The target is a DsrE family protein from Comamonadaceae.

Target sequence: MRRVFLAWLFVATSAWAGADAPSKFDGAALGAQRAVYQFNYQTPEDLVQGLGYINNHLKALKEFGDSANSHLVVVAHGNELHMLSRLNHAAYPDIYDELKSLSDQGVQFRVCRNAANFRGYKTEDFYDVVTVVPAAMTELAKWQGKGYAYVSGNVIQRTKRAALGPSPAQSKN

Starting nanobody, numbered sequentially: QVQLVESGGALVQPGGSLRLSCAASGFTASTYHMRWYRQAPGKEREWVAGMMGNGSFTSYEDSVKGRFTISRDDARNTVYLQMNSLKPEDTAVYYCNVKDEDTYWGQGTQVTVSS

Co-folded model of the target and the binder:
Amino acid sequence: MRRVFLAWLFVATSAWAGADAPSKFDGAALGAQRAVYQFNYQTPEDLVQGLGYINNHLKALKEFGDSANSHLVVVAHGNELHMLSRLNHAAYPDIYDELKSLSDQGVQFRVCRNAANFRGYKTEDFYDVVTVVPAAMTELAKWQGKGYAYVSGNVIQRTKRAALGPSPAQSKN
Amino acid sequence: QVQLVESGGALVQPGGSLRLSCAASGFTASTYHMRWYRQAPGKEREWVAGMMGNGSFTSYEDSVKGRFTISRDDARNTVYLQMNSLKPEDTAVYYCNVKDEDTYWGQGTQVTVSS
Repeated sequence: MRRVFLAWLFVATSAWAGADAPSKFDGAALGAQRAVYQFNYQTPEDLVQGLGYINNHLKALKEFGDSANSHLVVVAHGNELHMLSRLNHAAYPDIYDELKSLSDQGVQFRVCRNAANFRGYKTEDFYDVVTVVPAAMTELAKWQGKGYAYVSGNVIQRTKRAALGPSPAQSKN
Repeated sequence: QVQLVESGGALVQPGGSLRLSCAASGFTASTYHMRWYRQAPGKEREWVAGMMGNGSFTSYEDSVKGRFTISRDDARNTVYLQMNSLKPEDTAVYYCNVKDEDTYWGQGTQVTVSS
């Protein structure tokens, strides 16, 4: 007599409930997107983080969307205009290369003439990849009127997890 | 009416050369940022090369630097892509592109690099 022991593999569904239930990644297709960003920074160097948002947006469109048929427009009217000026190239040489790379990928950079005039900049004082326009508010209205999604370009000081407050201990179960 | 018409795509062997043309009409190409893209089967269109409207500089995707050259003939309102040292991974449909308030594409031209 051969006794065959059938081991039943019980798949115990560990149902995580309440606060222990984890999130999911949503990688659903994005399609093509048309967006207008407002940049209006207190510190000129905040532009670096703002351009990081544009890069992240393009990367997500390349991975989950249609970056070639998407269109990202940046309307700038804050102190970041200082870093958009070719007069300041020697102080911020990497910025032009980043703007050029983003422009090659179809991003448009548009600067408010009123904001430029307030700071003593003429149209010719900005990089060639920048377009100077009459006013930031009319630009924002124009692009939204064309069906572009408005995206705030606001930045904050980034703080690593350990400095934000109590870090949870790893589970030891 | 803005139109872009690509031509010059062909079947070539690895190491060969091609010159693509993009004839522009309805606008003056020398005043716009003109771009070449390519699309391999099953992949997204990817940027390949760009030329600023005044011709002050050109830009290339890393995998084509030193092999591809973008240029333009203002009298013919035409942009070129000279492709040298072609590799099988350069096989794609190549598109000319311009953006202003709208995005414009040509119909594309097929480049095939195989033995």

All structures and outcomes here are computed predictions, not assay results.

## Trial 1: M52I

M52I, in CDR2, scores far below the starting design. The methionine rests against target V129, whereas the isoleucine variant cannot be placed reliably on the target. A shorter, branched side chain may fit poorly in this background, but there are no new contacts to confirm that. The starting design remains the parent sequence.

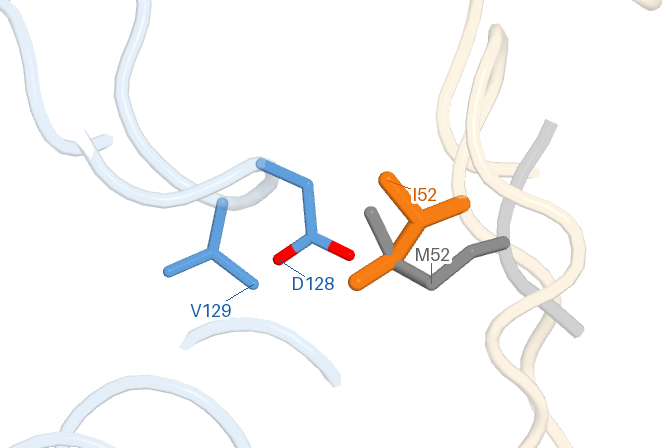
M52I near target D128 and V129, with the old side chain gray, the new one orange and target residues blue. In every panel, a dashed line is a polar contact in that particular model; only those that persist from model to model count as bonds in the text.

## Trial 2: D100S/T103L

The CDR3 pair D100S/T103L is strongly favored by the calculation and is carried forward. Binder position 100 keeps its backbone hydrogen bond to target Q108. Where binder T103 only grazes target A68, leucine settles against target N69, plausibly burying more surface. Binder K99 and E101 gain backbone hydrogen bonds to target Q108 and K146, respectively, though E101 loses packing against target W143 and K146. Neither edit can be credited alone.

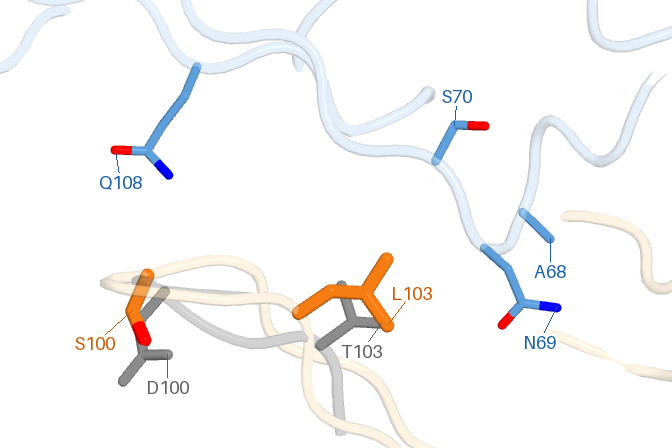
D100S/T103L with target A68, N69, S70 and Q108.

## Trial 3: S56D

S56D, in CDR2, is predicted to be damaging and is dropped. The serine hydrogen-bonds to target D128, while aspartate finds no lasting partner. The likely cost is the lost bond, perhaps compounded by repulsion between the carboxylates.

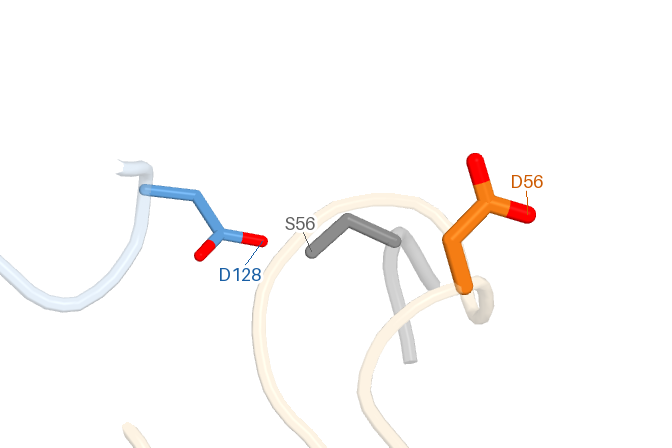
S56D beside target D128.

## Trial 4: R35Y

R35Y, in CDR1, scores above the parent sequence and is kept. Arginine hydrogen-bonds to the backbone of target S103 and D104. Tyrosine retains the S103 bond and lies against target D104 and G106, suggesting that a ring with a polar tip suits this helix end. The gain comes despite binder K99 losing its bond to the target S70 backbone.

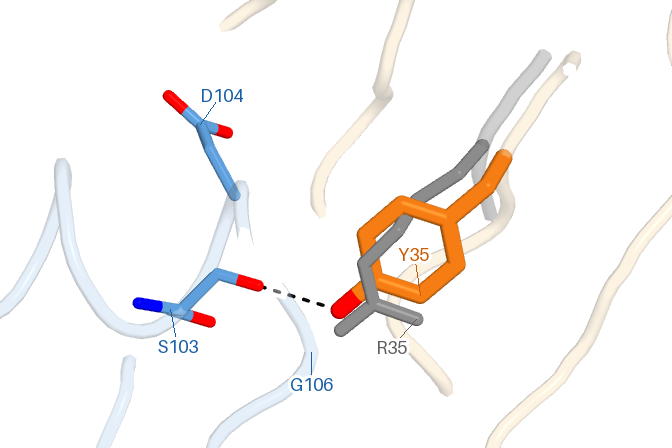
R35Y with target S103, D104 and G106.

## Trial 5: Y35R/T58Q/S100E

The calculation strongly disfavors Y35R/T58Q/S100E, which spans all three CDRs, so the parent sequence stands. Beforehand, binder Y35 covers target D104 and G106, binder T58 has no stable partner, and the binder S100 backbone bonds to target Q108. Afterward, no dependable complex emerges. Losing the ring plausibly contributes, but the edits cannot be separated.

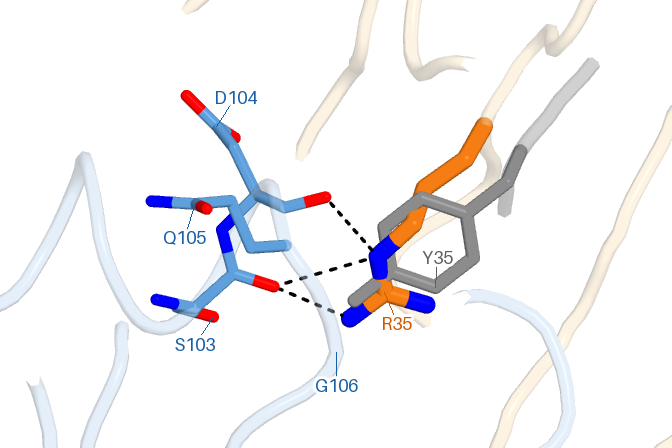
Y35R with target S103, D104, Q105 and G106.

## Trial 6: M52I/K99R/E101D

M52I/K99R/E101D is predicted to be advantageous, and all three edits are adopted. Binder I52 touches target D128 as well as V129. In CDR3, R99 stays against target H71 and G106 and hydrogen-bonds to the backbone of target A68 and S70, a natural role for guanidinium, although the backbone bond to target Q108 is absent here. Binder D101 keeps the salt bridge to target K146, giving up the backbone bond to it and the bridge to target K142.

M52I alone is very damaging in trial 1, so its effect apparently depends on the surrounding sequence.

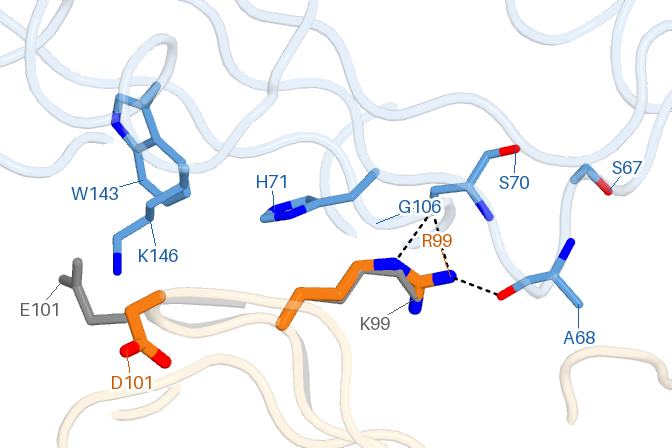
K99R/E101D with target A68, S70, H71, G106 and K146.

## Trial 7: S56Y

S56Y scores below the parent sequence and is discarded. The hydrogen bond to target D128 disappears, and tyrosine makes no persistent contact. New contacts from binder H33 to the target S103 backbone and from binder R99 to target Q108 do not compensate. As in trial 3, the loop seems to need a hydrogen bond to D128.

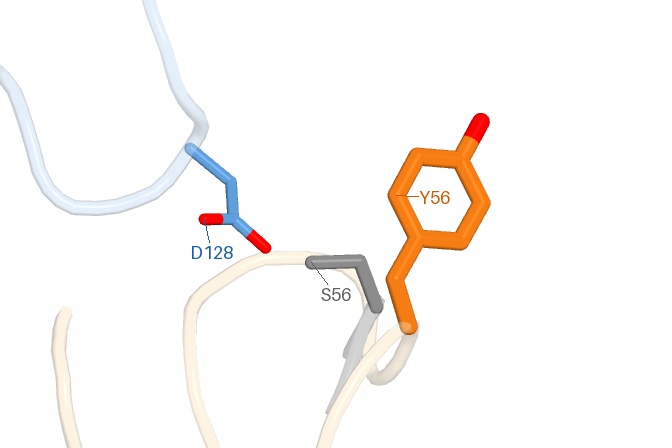
S56Y beside target D128.

## Trial 8: Y35R

Y35R alone is predicted to be highly damaging, so tyrosine stays. The edit removes the ring that meets target S103, D104 and G106, and the binder's placement becomes uncertain. Together with trial 4, this isolates a preference for tyrosine over arginine, probably reflecting its added packing.

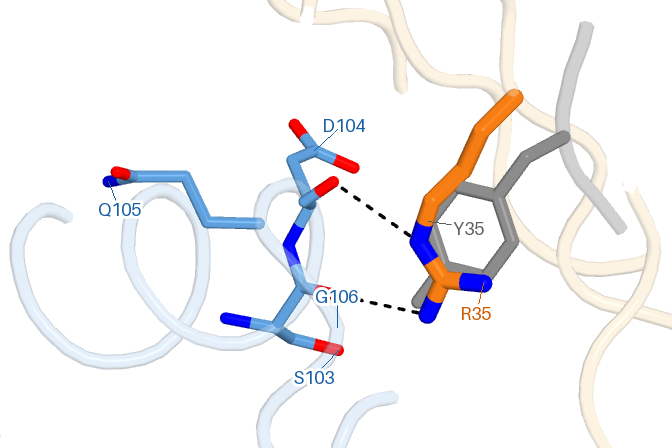
Y35R near target residues S103 through G106.

## Trial 9: R99L/S100N/D101Q

R99L/S100N/D101Q, all in CDR3, scores far below the parent sequence and is rejected. No reliable arrangement is found, so the explanation rests on chemistry. Leucine cannot reproduce arginine's side-chain bonds to the backbone of target A68 and S70, and neutral glutamine cannot form aspartate's salt bridge with target K146. Binder S100 has only glancing contacts to lose, though its edit may also matter.

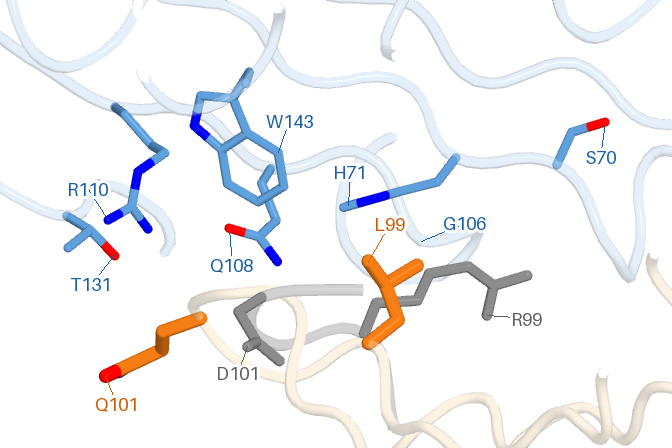
R99L/D101Q with target S70, H71, G106, Q108 and W143.

## Trial 10: G55S/S56G/F57V/S100G

G55S/S56G/F57V/S100G is favored by the calculation and becomes the parent sequence. In CDR2, the hydrogen bond to target D128 passes from position 56 to the new S55, which may explain why losing S56 is acceptable this time. Binder V57 only brushes target K100 and D128, where phenylalanine lies against both and V129. Meanwhile, binder I52 gains contact with target K100, and binder N54 with target D128. In CDR3, G100 makes a backbone hydrogen bond to target Q108 in place of serine's faint contacts. The gain belongs to the set as a whole.

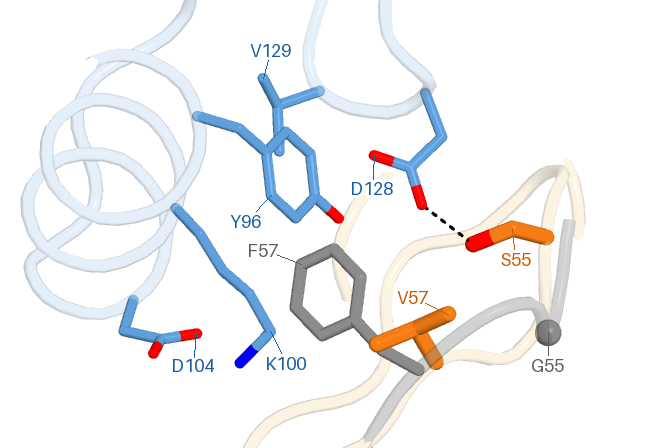
G55S/F57V with target Y96, K100, D128 and V129.

## Trial 11: I52L/S59R/G100S/D102V

I52L/S59R/G100S/D102V is strongly disfavored and is not kept. The variant has no trustworthy modelled complex. In the parent sequence, binder S59 hydrogen-bonds to target K100 and D104, a spot where arginine may be too bulky. Binder D102 forms a salt bridge with target R34 and a hydrogen bond with target Y148, neither of which a valine side chain can supply. The edits at binder positions 52 and 100 could also contribute.

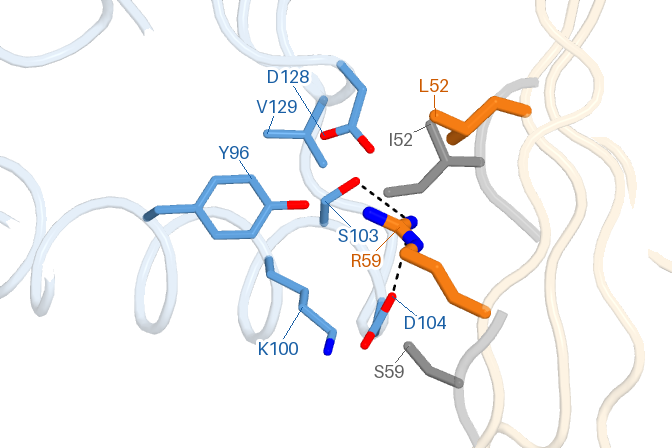
I52L/S59R with target K100, D104, D128 and V129.

## Trial 12: I52M/R99K/G100D/D102G

I52M/R99K/G100D/D102G scores below the parent sequence, which is retained. Binder M52 loses contact with target D128, and binder K99 lacks arginine's bonds to the target A68 and S70 backbone. Binder G102 gives up the polar links to target R34 and Y148, while binder D100 preserves the backbone bond to target Q108. Binder N54 and L103 also lose packing, so the cost may be spread across both loops.

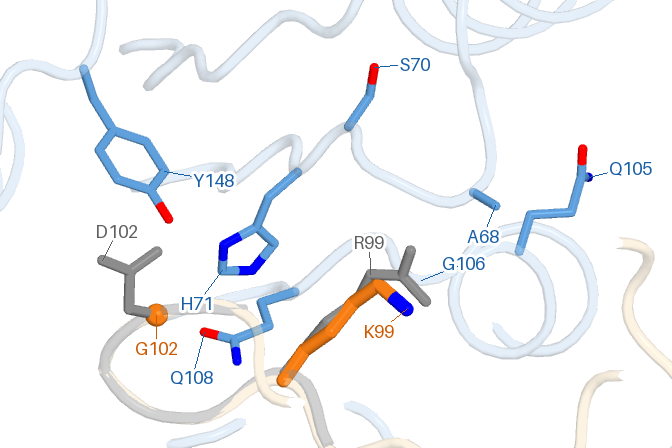
R99K/D102G with target A68, S70, H71, Q108 and Y148.

## Trial 13: I52R/D101Q

I52R/D101Q is predicted to be damaging and is set aside. Binder R52 gains salt bridges to target D104 and D128 and a hydrogen bond to target Y96, but sits close to the positively charged target K100. Binder Q101 trades the salt bridge with target K146 for hydrogen bonds to it and target K142. Binder D102 also loses its bond to target Y148. Repulsion and lost contacts may outweigh the additions, showing that new salt bridges do not guarantee a better prediction.

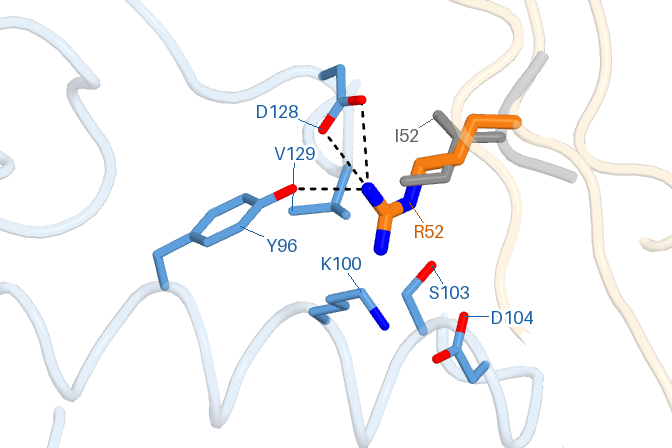
I52R with target Y96, K100, D104, D128 and V129.

## Trial 14: S59H/D102I

The calculation strongly disfavors S59H/D102I, and neither edit is retained. The binder again has no reliable placement. Histidine may crowd the serine's site at target K100 and D104, and isoleucine cannot pair with target R34 or hydrogen-bond to target Y148. Trial 11 also changes both positions, so which one matters more is unresolved.

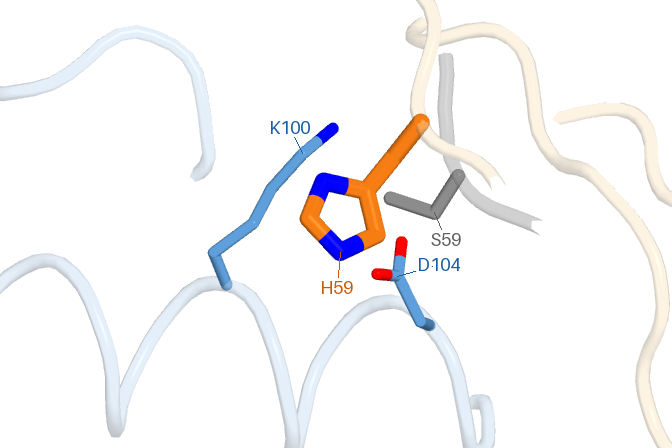
S59H with target K100 and D104.

## Trial 15: Y35R/S55D/T58S/R99Y

Y35R/S55D/T58S/R99Y scores far below the parent sequence and is dropped. Binder R35 bonds to the target S103 and D104 backbone but lacks tyrosine's packing. Binder D55 replaces a hydrogen bond to target D128 with a nearby like charge. Binder Y99 keeps the bond to target A68 but loses those to target S70 and Q108. Binder position 58 only skims target K100 either way, making the other three edits the likelier causes.

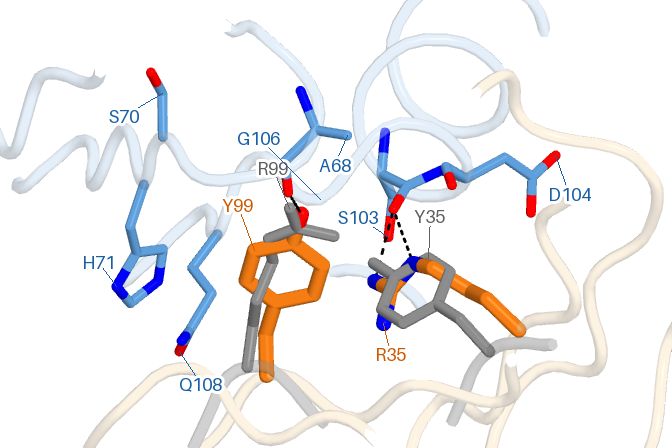
Y35R/R99Y with target A68, S70, S103, D104 and Q108.

## What the predictions favor

The best design comes from trial 10 and scores far above the start, with a confidently predicted interface. Its net edits are R35Y/M52I/G55S/S56G/F57V/K99R/D100G/E101D/T103L.

Final sequence: QVQLVESGGALVQPGGSLRLSCAASGFTASTYHMYWYRQAPGKEREWVAGMIGNSGVTSYEDSVKGRFTISRDDARNTVYLQMNSLKPEDTAVYYCNVRGDDLYWGQGTQVTVSS

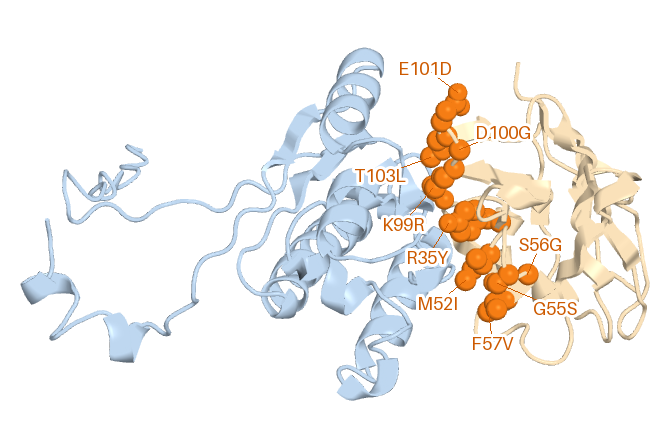
The final complex, with the target pale blue, the binder pale orange and side chains that differ from the start as orange spheres.

In CDR1, the predictions favor tyrosine at position 35 against target S103, D104 and G106, alongside hydrogen bonds from binder H33. In CDR2, they favor a small hydrogen-bond donor at 55 or 56 for target D128, a hydrophobic residue at 52 over target V129, and serine at 59 for target K100 and D104.

In CDR3, the favored combination has R99 bonding to the target's A68 and S70 backbone, D101 and D102 pairing with target K146 and R34, and L103 lying along target N69 to H71. Binder position 100 reaches target Q108 through its backbone, so glycine suffices. Framework aromatics Y37, W47 and W105 complete the modelled interface, though no trial tests them.

The predictions argue against arginine at binder position 35, leaving target D128 without a donor, and placing like charges beside target D128 or K100. They also disfavor combinations that enlarge binder S59 or remove the charge from binder D101 or D102. Only binder positions 35, 52 and 56 are tested singly, so the other preferences are inferred from grouped edits.